Minibinder design against molybdopterin synthase catalytic subunit

The target was the molybdopterin synthase catalytic subunit from Gemmatimonadaceae.

Target sequence: MIRSAIVEREINITAIIDAVKSDDAGGLSVFIGTVRDASDGRGVAKLEYEAYRAMAERELAAIVNEAVGKFAVRSVVAEHRVGELTVGDVSVAIASAHAHRTGAIECTHFVIEEIKKRVPIWKREHFSDGTQEWVDPTARTEASAP

Starting binder: MKFRAEGINVWYREDKATGERTLVAVNPRTREIVEVTLVGDVVRVKFPNVEEGSPAARRLLRVARKVLRRIDRRRR

Co-folded model of the target and the binder:
Amino acid sequence: MIRSAIVEREINITAIIDAVKSDDAGGLSVFIGTVRDASDGRGVAKLEYEAYRAMAERELAAIVNEAVGKFAVRSVVAEHRVGELTVGDVSVAIASAHAHRTGAIECTHFVIEEIKKRVPIWKREHFSDGTQEWVDPTARTEASAP
Amino acid sequence: MKFRAEGINVWYREDKATGERTLVAVNPRTREIVEVTLVGDVVRVKFPNVEEGSPAARRLLRVARKVLRRIDRRRR
Repeated sequence: MIRSAIVEREINITAIIDAVKSDDAGGLSVFIGTVRDASDGRGVAKLEYEAYRAMAERELAAIVNEAVGKFAVRSVVAEHRVGELTVGDVSVAIASAHAHRTGAIECTHFVIEEIKKRVPIWKREHFSDGTQEWVDPTARTEASAP
Repeated sequence: MKFRAEGINVWYREDKATGERTLVAVNPRTREIVEVTLVGDVVRVKFPNVEEGSPAARRLLRVARKVLRRIDRRRR
């Protein structure tokens, strides 16, 4: 199973795990990103995620296909949610199955790091003090501007 | 690849199979978007949520072109 999606619905973690499991894979790795109740010391009430869907879907698909070639995983599923999320909601879920644990773990790590670098997704945090800020999740690795 | 210039975020993607090159320029404050696609010598521009020819569209295109020049310098 090799699947990627940008979704507007809640992410079903159990379904994702079931989709990657196989009897010939002894290593299963899952990465889950959730909405925290604080960001940089400030209370967070909710988030909005937006994506440029066409490019986001293509880049996410390219990332998971690269991961299959790179780590020889049996399966990988990656979903990123967009829309309005509240504290505790799952924003991203990545699952991978491999014959061995190292391959599965390295695959999920690769996928989440490449998402952060390549996928046109951005978020707005709504702080519990009533303020809001658009956050670029890759701002710390920004390329030089002219 | 991701770039930032003049407060605009620009994502760049190249399709190795087709040679198609895509830039998506986004103003993070207004959420205005311009998509630029290059296939060979042909340039196509899409304006998903901003009026073509508006000051906002012109700014996004100017920044996208600036980023494209920077990318092209890296390729040589």

Every structure and binding outcome described here was computed, and none was measured.

1. Changing W to F at binder position 11 was predicted to underperform the incumbent, the starting design. On strand 2, W11 had rested against target M55, R118, V119, P120 and W122. The variant could not be placed confidently, suggesting that the smaller ring covered this largely nonpolar patch inadequately.

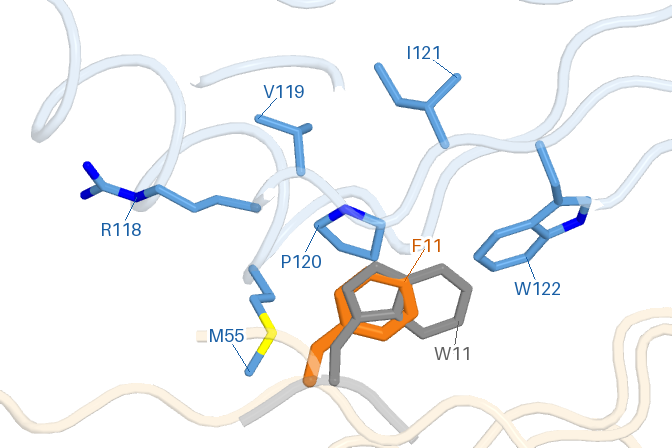
W to F at position 11, with the old side chain gray, the new one orange, and target residues including M55, P120 and W122 blue. Throughout, dashed lines are the polar contacts of just the one model drawn; some don't hold up in repeat predictions, and the text doesn't count them.

2. Grafting V to Y at position 24 and R to G at position 31 onto the incumbent loosened its predicted grip. V24 on strand 3 had touched target Y52 and M55, while R31 on strand 4 had formed a salt bridge with target E50. No reliable pose emerged, and either crowding or the lost charge could have been responsible.

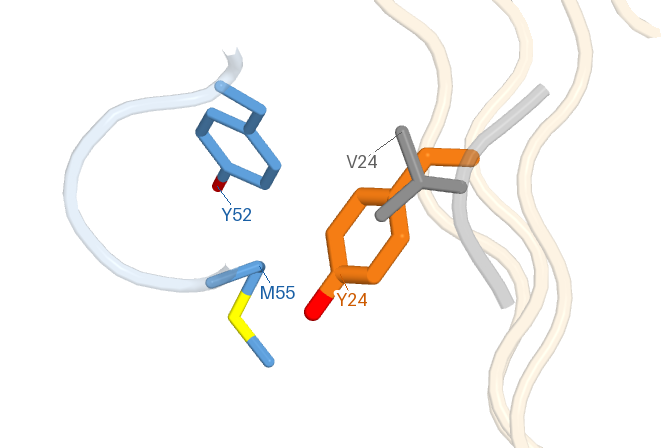
V to Y at position 24, beside target Y52 and M55.

3. What R to L at position 13 produced was weaker predicted binding. R13 on strand 2 had lain along target M55, R58 and E59, pairing with the glutamate. Leucine could not supply that salt bridge, perhaps explaining why the binder's placement became uncertain.

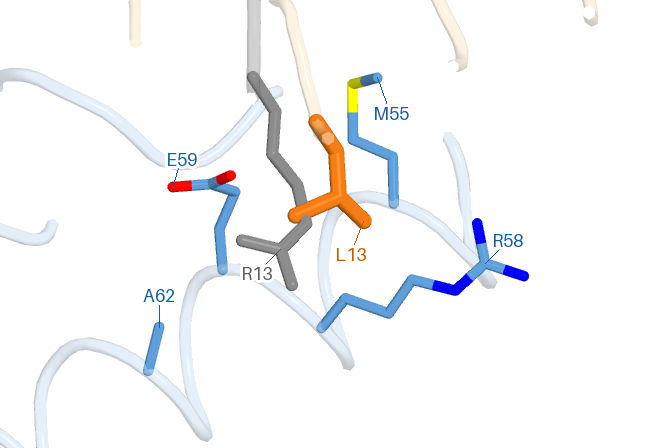
R to L at position 13, with target M55, R58 and E59.

4. With W to L at position 11 and I to M at position 33, the variant was predicted to be a far poorer binder than the incumbent. I33 on strand 4 had met target Y52 and W122. There was no dependable pose. Losing the broad W11 ring was a plausible cause, although the substitutions were not separated.

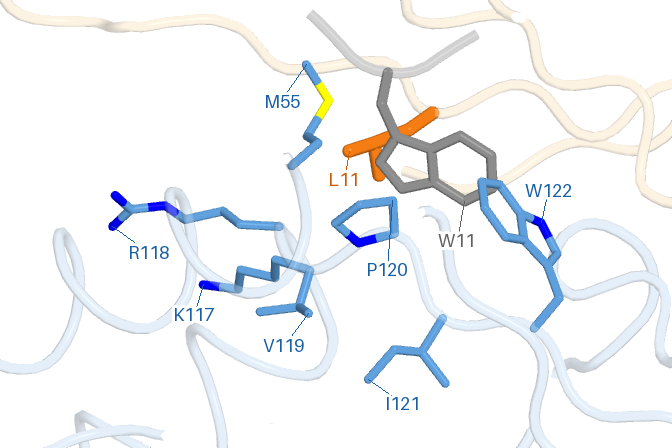
W to L at position 11, with target M55, P120 and W122.

5. After P to I at position 28 and R to S at position 70, predicted affinity improved greatly, and both substitutions were carried forward. The loop proline had only grazed target W134, whereas isoleucine nestled against target W122, W134 and V135, plausibly burying more nonpolar surface. Binder P48 also gained contact with target Y52. Position 70, in helix 1, had no persistent contact before or after, but neither substitution could be credited alone.

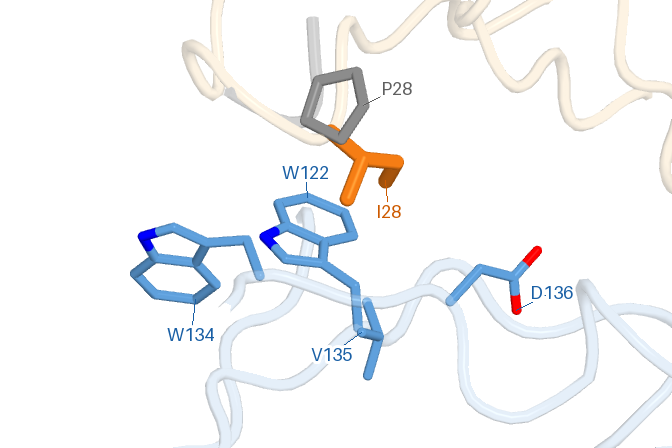
P to I at position 28, with target W122, W134 and V135.

6. Changing R to G at position 4 was predicted to underperform the new incumbent. The arginine on strand 1 had only brushed target D136 and A139, and glycine scarcely reached target T138. These contacts explained little, though glycine's flexibility may have unsettled the strand.

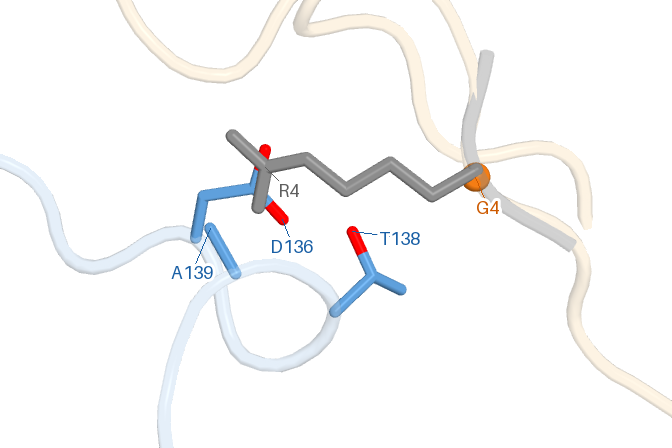
R to G at position 4, near target D136, T138 and A139.

7. Introducing E to R at position 35 greatly loosened the modelled grip. E35 on strand 4 had leaned against target Y52 and hydrogen-bonded to it. The variant lacked a trustworthy pose, possibly because the longer, positive arginine could not replace glutamate as a hydrogen-bond acceptor.

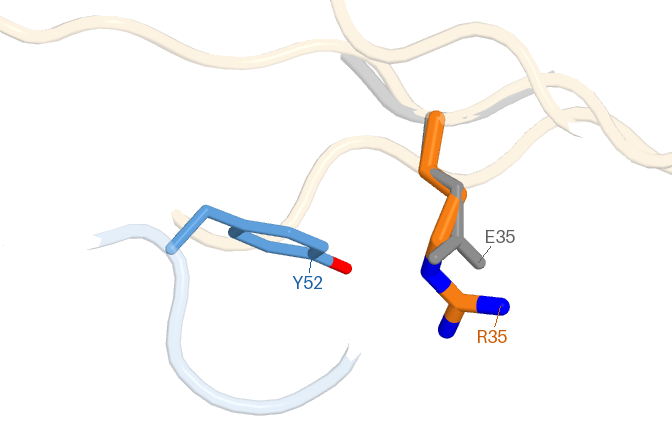
E to R at position 35, near target Y52, with the variant laid onto the earlier pose.

8. Substituting I to A at position 33 produced tighter predicted binding, and this variant became the incumbent. Alanine gave up the contact with target W122 and only skimmed target Y52. Meanwhile, binder K2 exchanged its bonds to target D136 and T138 for hydrogen bonds to the target backbone at K116 and P137. The smaller side chain may have let the sheet settle differently.

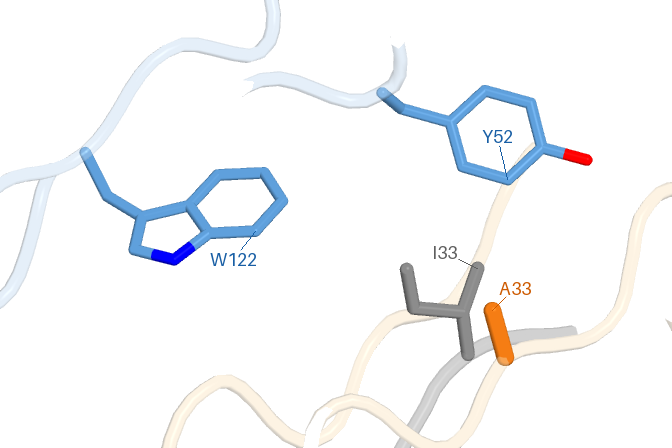
I to A at position 33, beside target Y52 and W122.

9. R to G at position 4, repeated on this incumbent, was predicted to give a far poorer binder. By now R4 lay against target D136 and T138 and formed a salt bridge with the aspartate. Its removal left no credible pose, and the heavier penalty than in variant 6 was consistent with its expanded role.

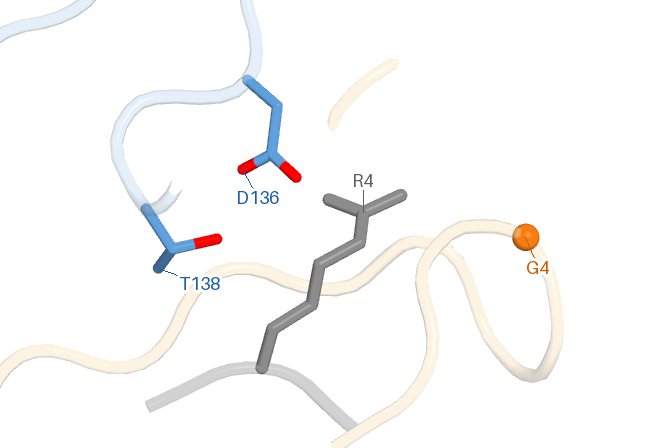
R to G at position 4, near target D136 and T138, with the variant laid onto the earlier pose.

10. With the reversion S to R at position 70, predicted affinity diminished sharply. Serine had made no lasting contact, whereas arginine formed a salt bridge with target E142. Binder K2 returned to target D136 and lost its bond to the target's P137 backbone. The added bridge may have favored a poorer arrangement of the target's C-terminal stretch.

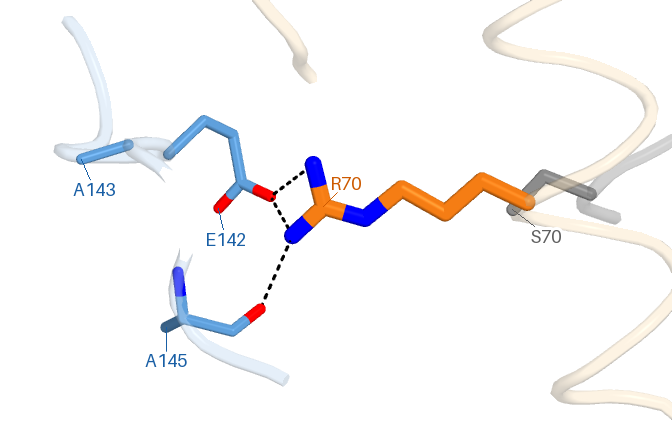
S to R at position 70, with target E142, A143 and A145.

11. Combining R to G at position 4 with S to R at position 70 was predicted to fall far short of the incumbent. The salt bridge from R4 to target D136 disappeared, R70 merely grazed target A143, and binder E35 lost its hydrogen bond to target Y52. Each substitution had already been unfavorable alone.

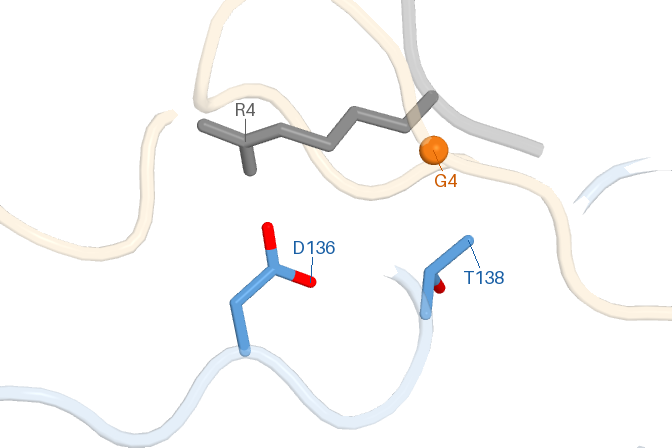
R to G at position 4, with target D136 and T138.

12. Grafting on K to F at position 2 and R to Y at position 29 greatly weakened the predicted grip. On strand 1, phenylalanine touched target T138 and A139 but could not reproduce lysine's hydrogen bonds to the target backbone. Loop position 29 kept its contact with target W134, which pointed toward position 2 without isolating it.

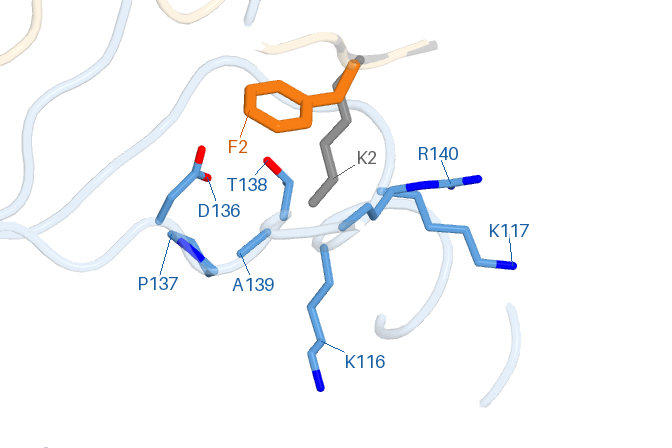
K to F at position 2, with target K116, P137, T138 and A139.

13. Together, R to G at position 4 and T to V at position 37 produced much weaker predicted binding. Position 37 on strand 4 had no stable target contact with either side chain. Losing R4 and its salt bridge to target D136 was probably sufficient, given variant 9.

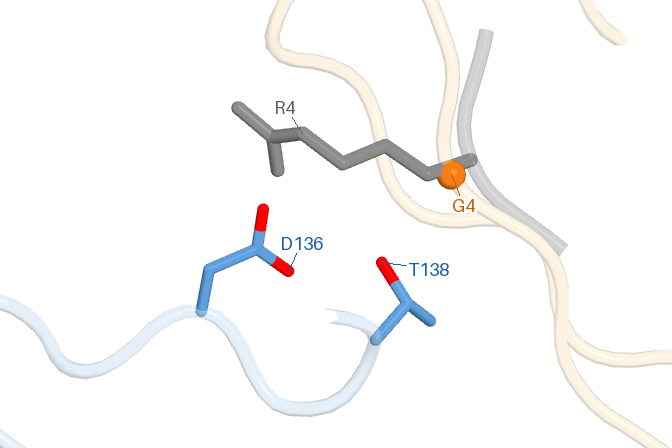
R to G at position 4, beside target D136 and T138.

14. N to W at position 9 made a binder expected to be poorer than the incumbent. N9 on strand 2 had hydrogen-bonded to target D136 and touched target P137. Tryptophan spread across target W122, V135, D136 and P137, but the hydrogen bond vanished and binder R4 lost its close fit against that aspartate. The added surface apparently did not compensate.

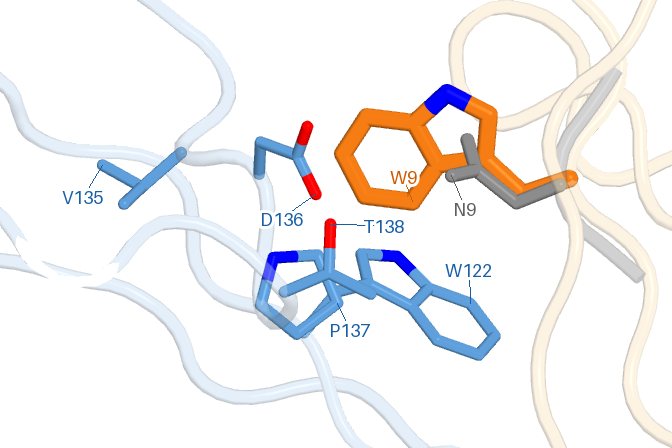
N to W at position 9, with target W122, V135, D136 and P137.

15. After R to Q at both positions 13 and 31, computed affinity diminished. The salt bridges to target E59 and E50 were lost, and the binder adopted a different pose. Q13 hardly reached target K117, while Q31 hydrogen-bonded to the target backbone at A51 and R53. One or both charges may have helped set the earlier orientation.

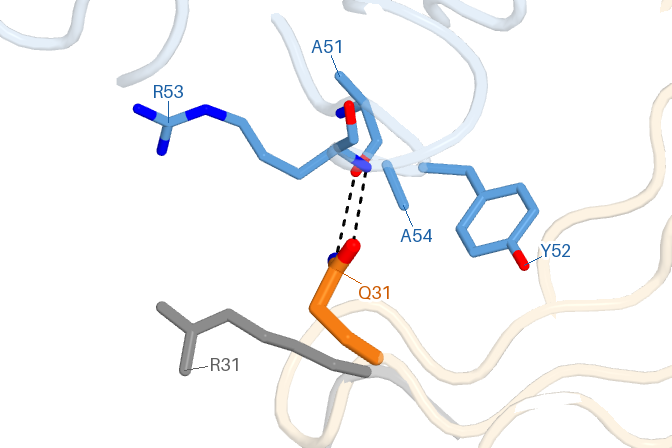
R to Q at position 31, near target A51 and R53, with the old binder laid onto the new pose.

16. Changing R to L at position 4 was predicted to underperform the incumbent by a wide margin. No convincing pose remained. Leucine generally suits strands better than glycine, so the result suggested that arginine's pairing with target D136 mattered beyond strand stability.

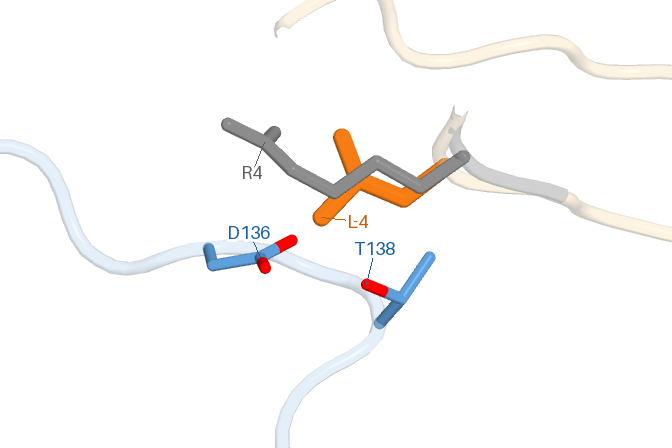
R to L at position 4, near target D136 and T138, with the variant laid onto the earlier pose.

17. Introducing N to W at position 9 and R to F at position 13 greatly loosened the modelled grip. W9 touched target D136 and P137 without the hydrogen bond, and F13 met target M55, E59 and P120 without the salt bridge. Binder W11 also lost contact with target M55 and V119, suggesting that the added rings disturbed its seating. A new bridge from binder E20 to target R58 did not appear to offset these losses.

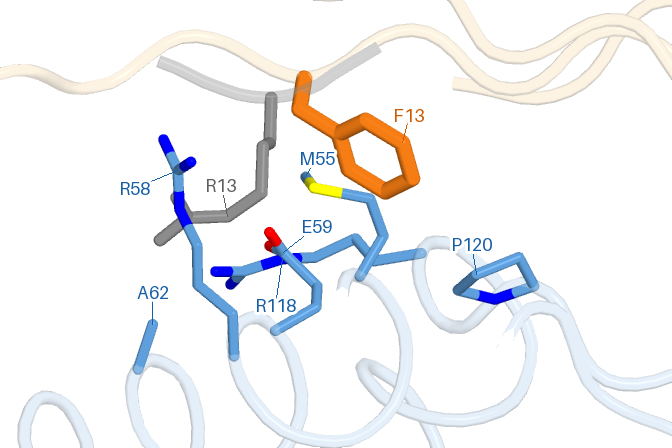
R to F at position 13, with target M55, E59 and P120.

The best design overall was variant 8, carrying P to I at position 28, I to A at position 33 and R to S at position 70. It was predicted to bind far better than the start, with a confidently modelled interface.

Final binder: MKFRAEGINVWYREDKATGERTLVAVNIRTREAVEVTLVGDVVRVKFPNVEEGSPAARRLLRVARKVLRSIDRRRR

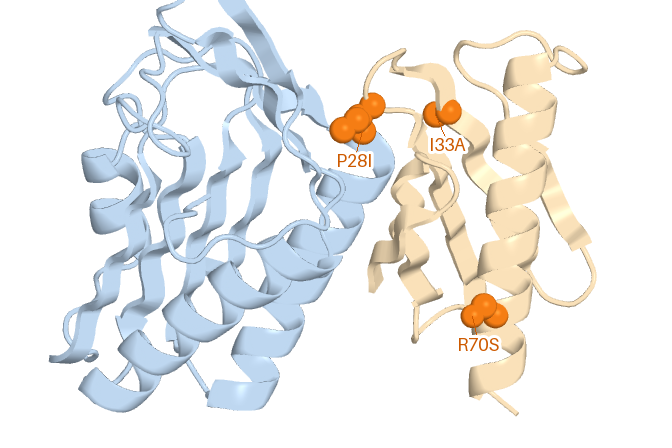
The final complex, with the target pale blue, the binder pale orange and side chains that differ from the start as orange spheres.

The predictions favored a nonpolar center, with binder W11 over target M55, V119, P120 and W122. In the best model, binder V24 and V26 added contacts with target Y52 and W122 respectively, and I28 and R29 met target W134, although none of their contributions was isolated. At binder position 33, a small side chain was preferred.

Around that center, the predictions favored specific polar partners: binder K2 for the target backbone at K116 and P137, R4 and N9 for target D136, R13 for target E59, and E35 for target Y52. Binder R31 paired with target E50 but was never changed alone. The predictions argued against shrinking W11, reversing the charge at position 35, restoring arginine at position 70, or trading these polar partners for glycine or hydrophobic bulk.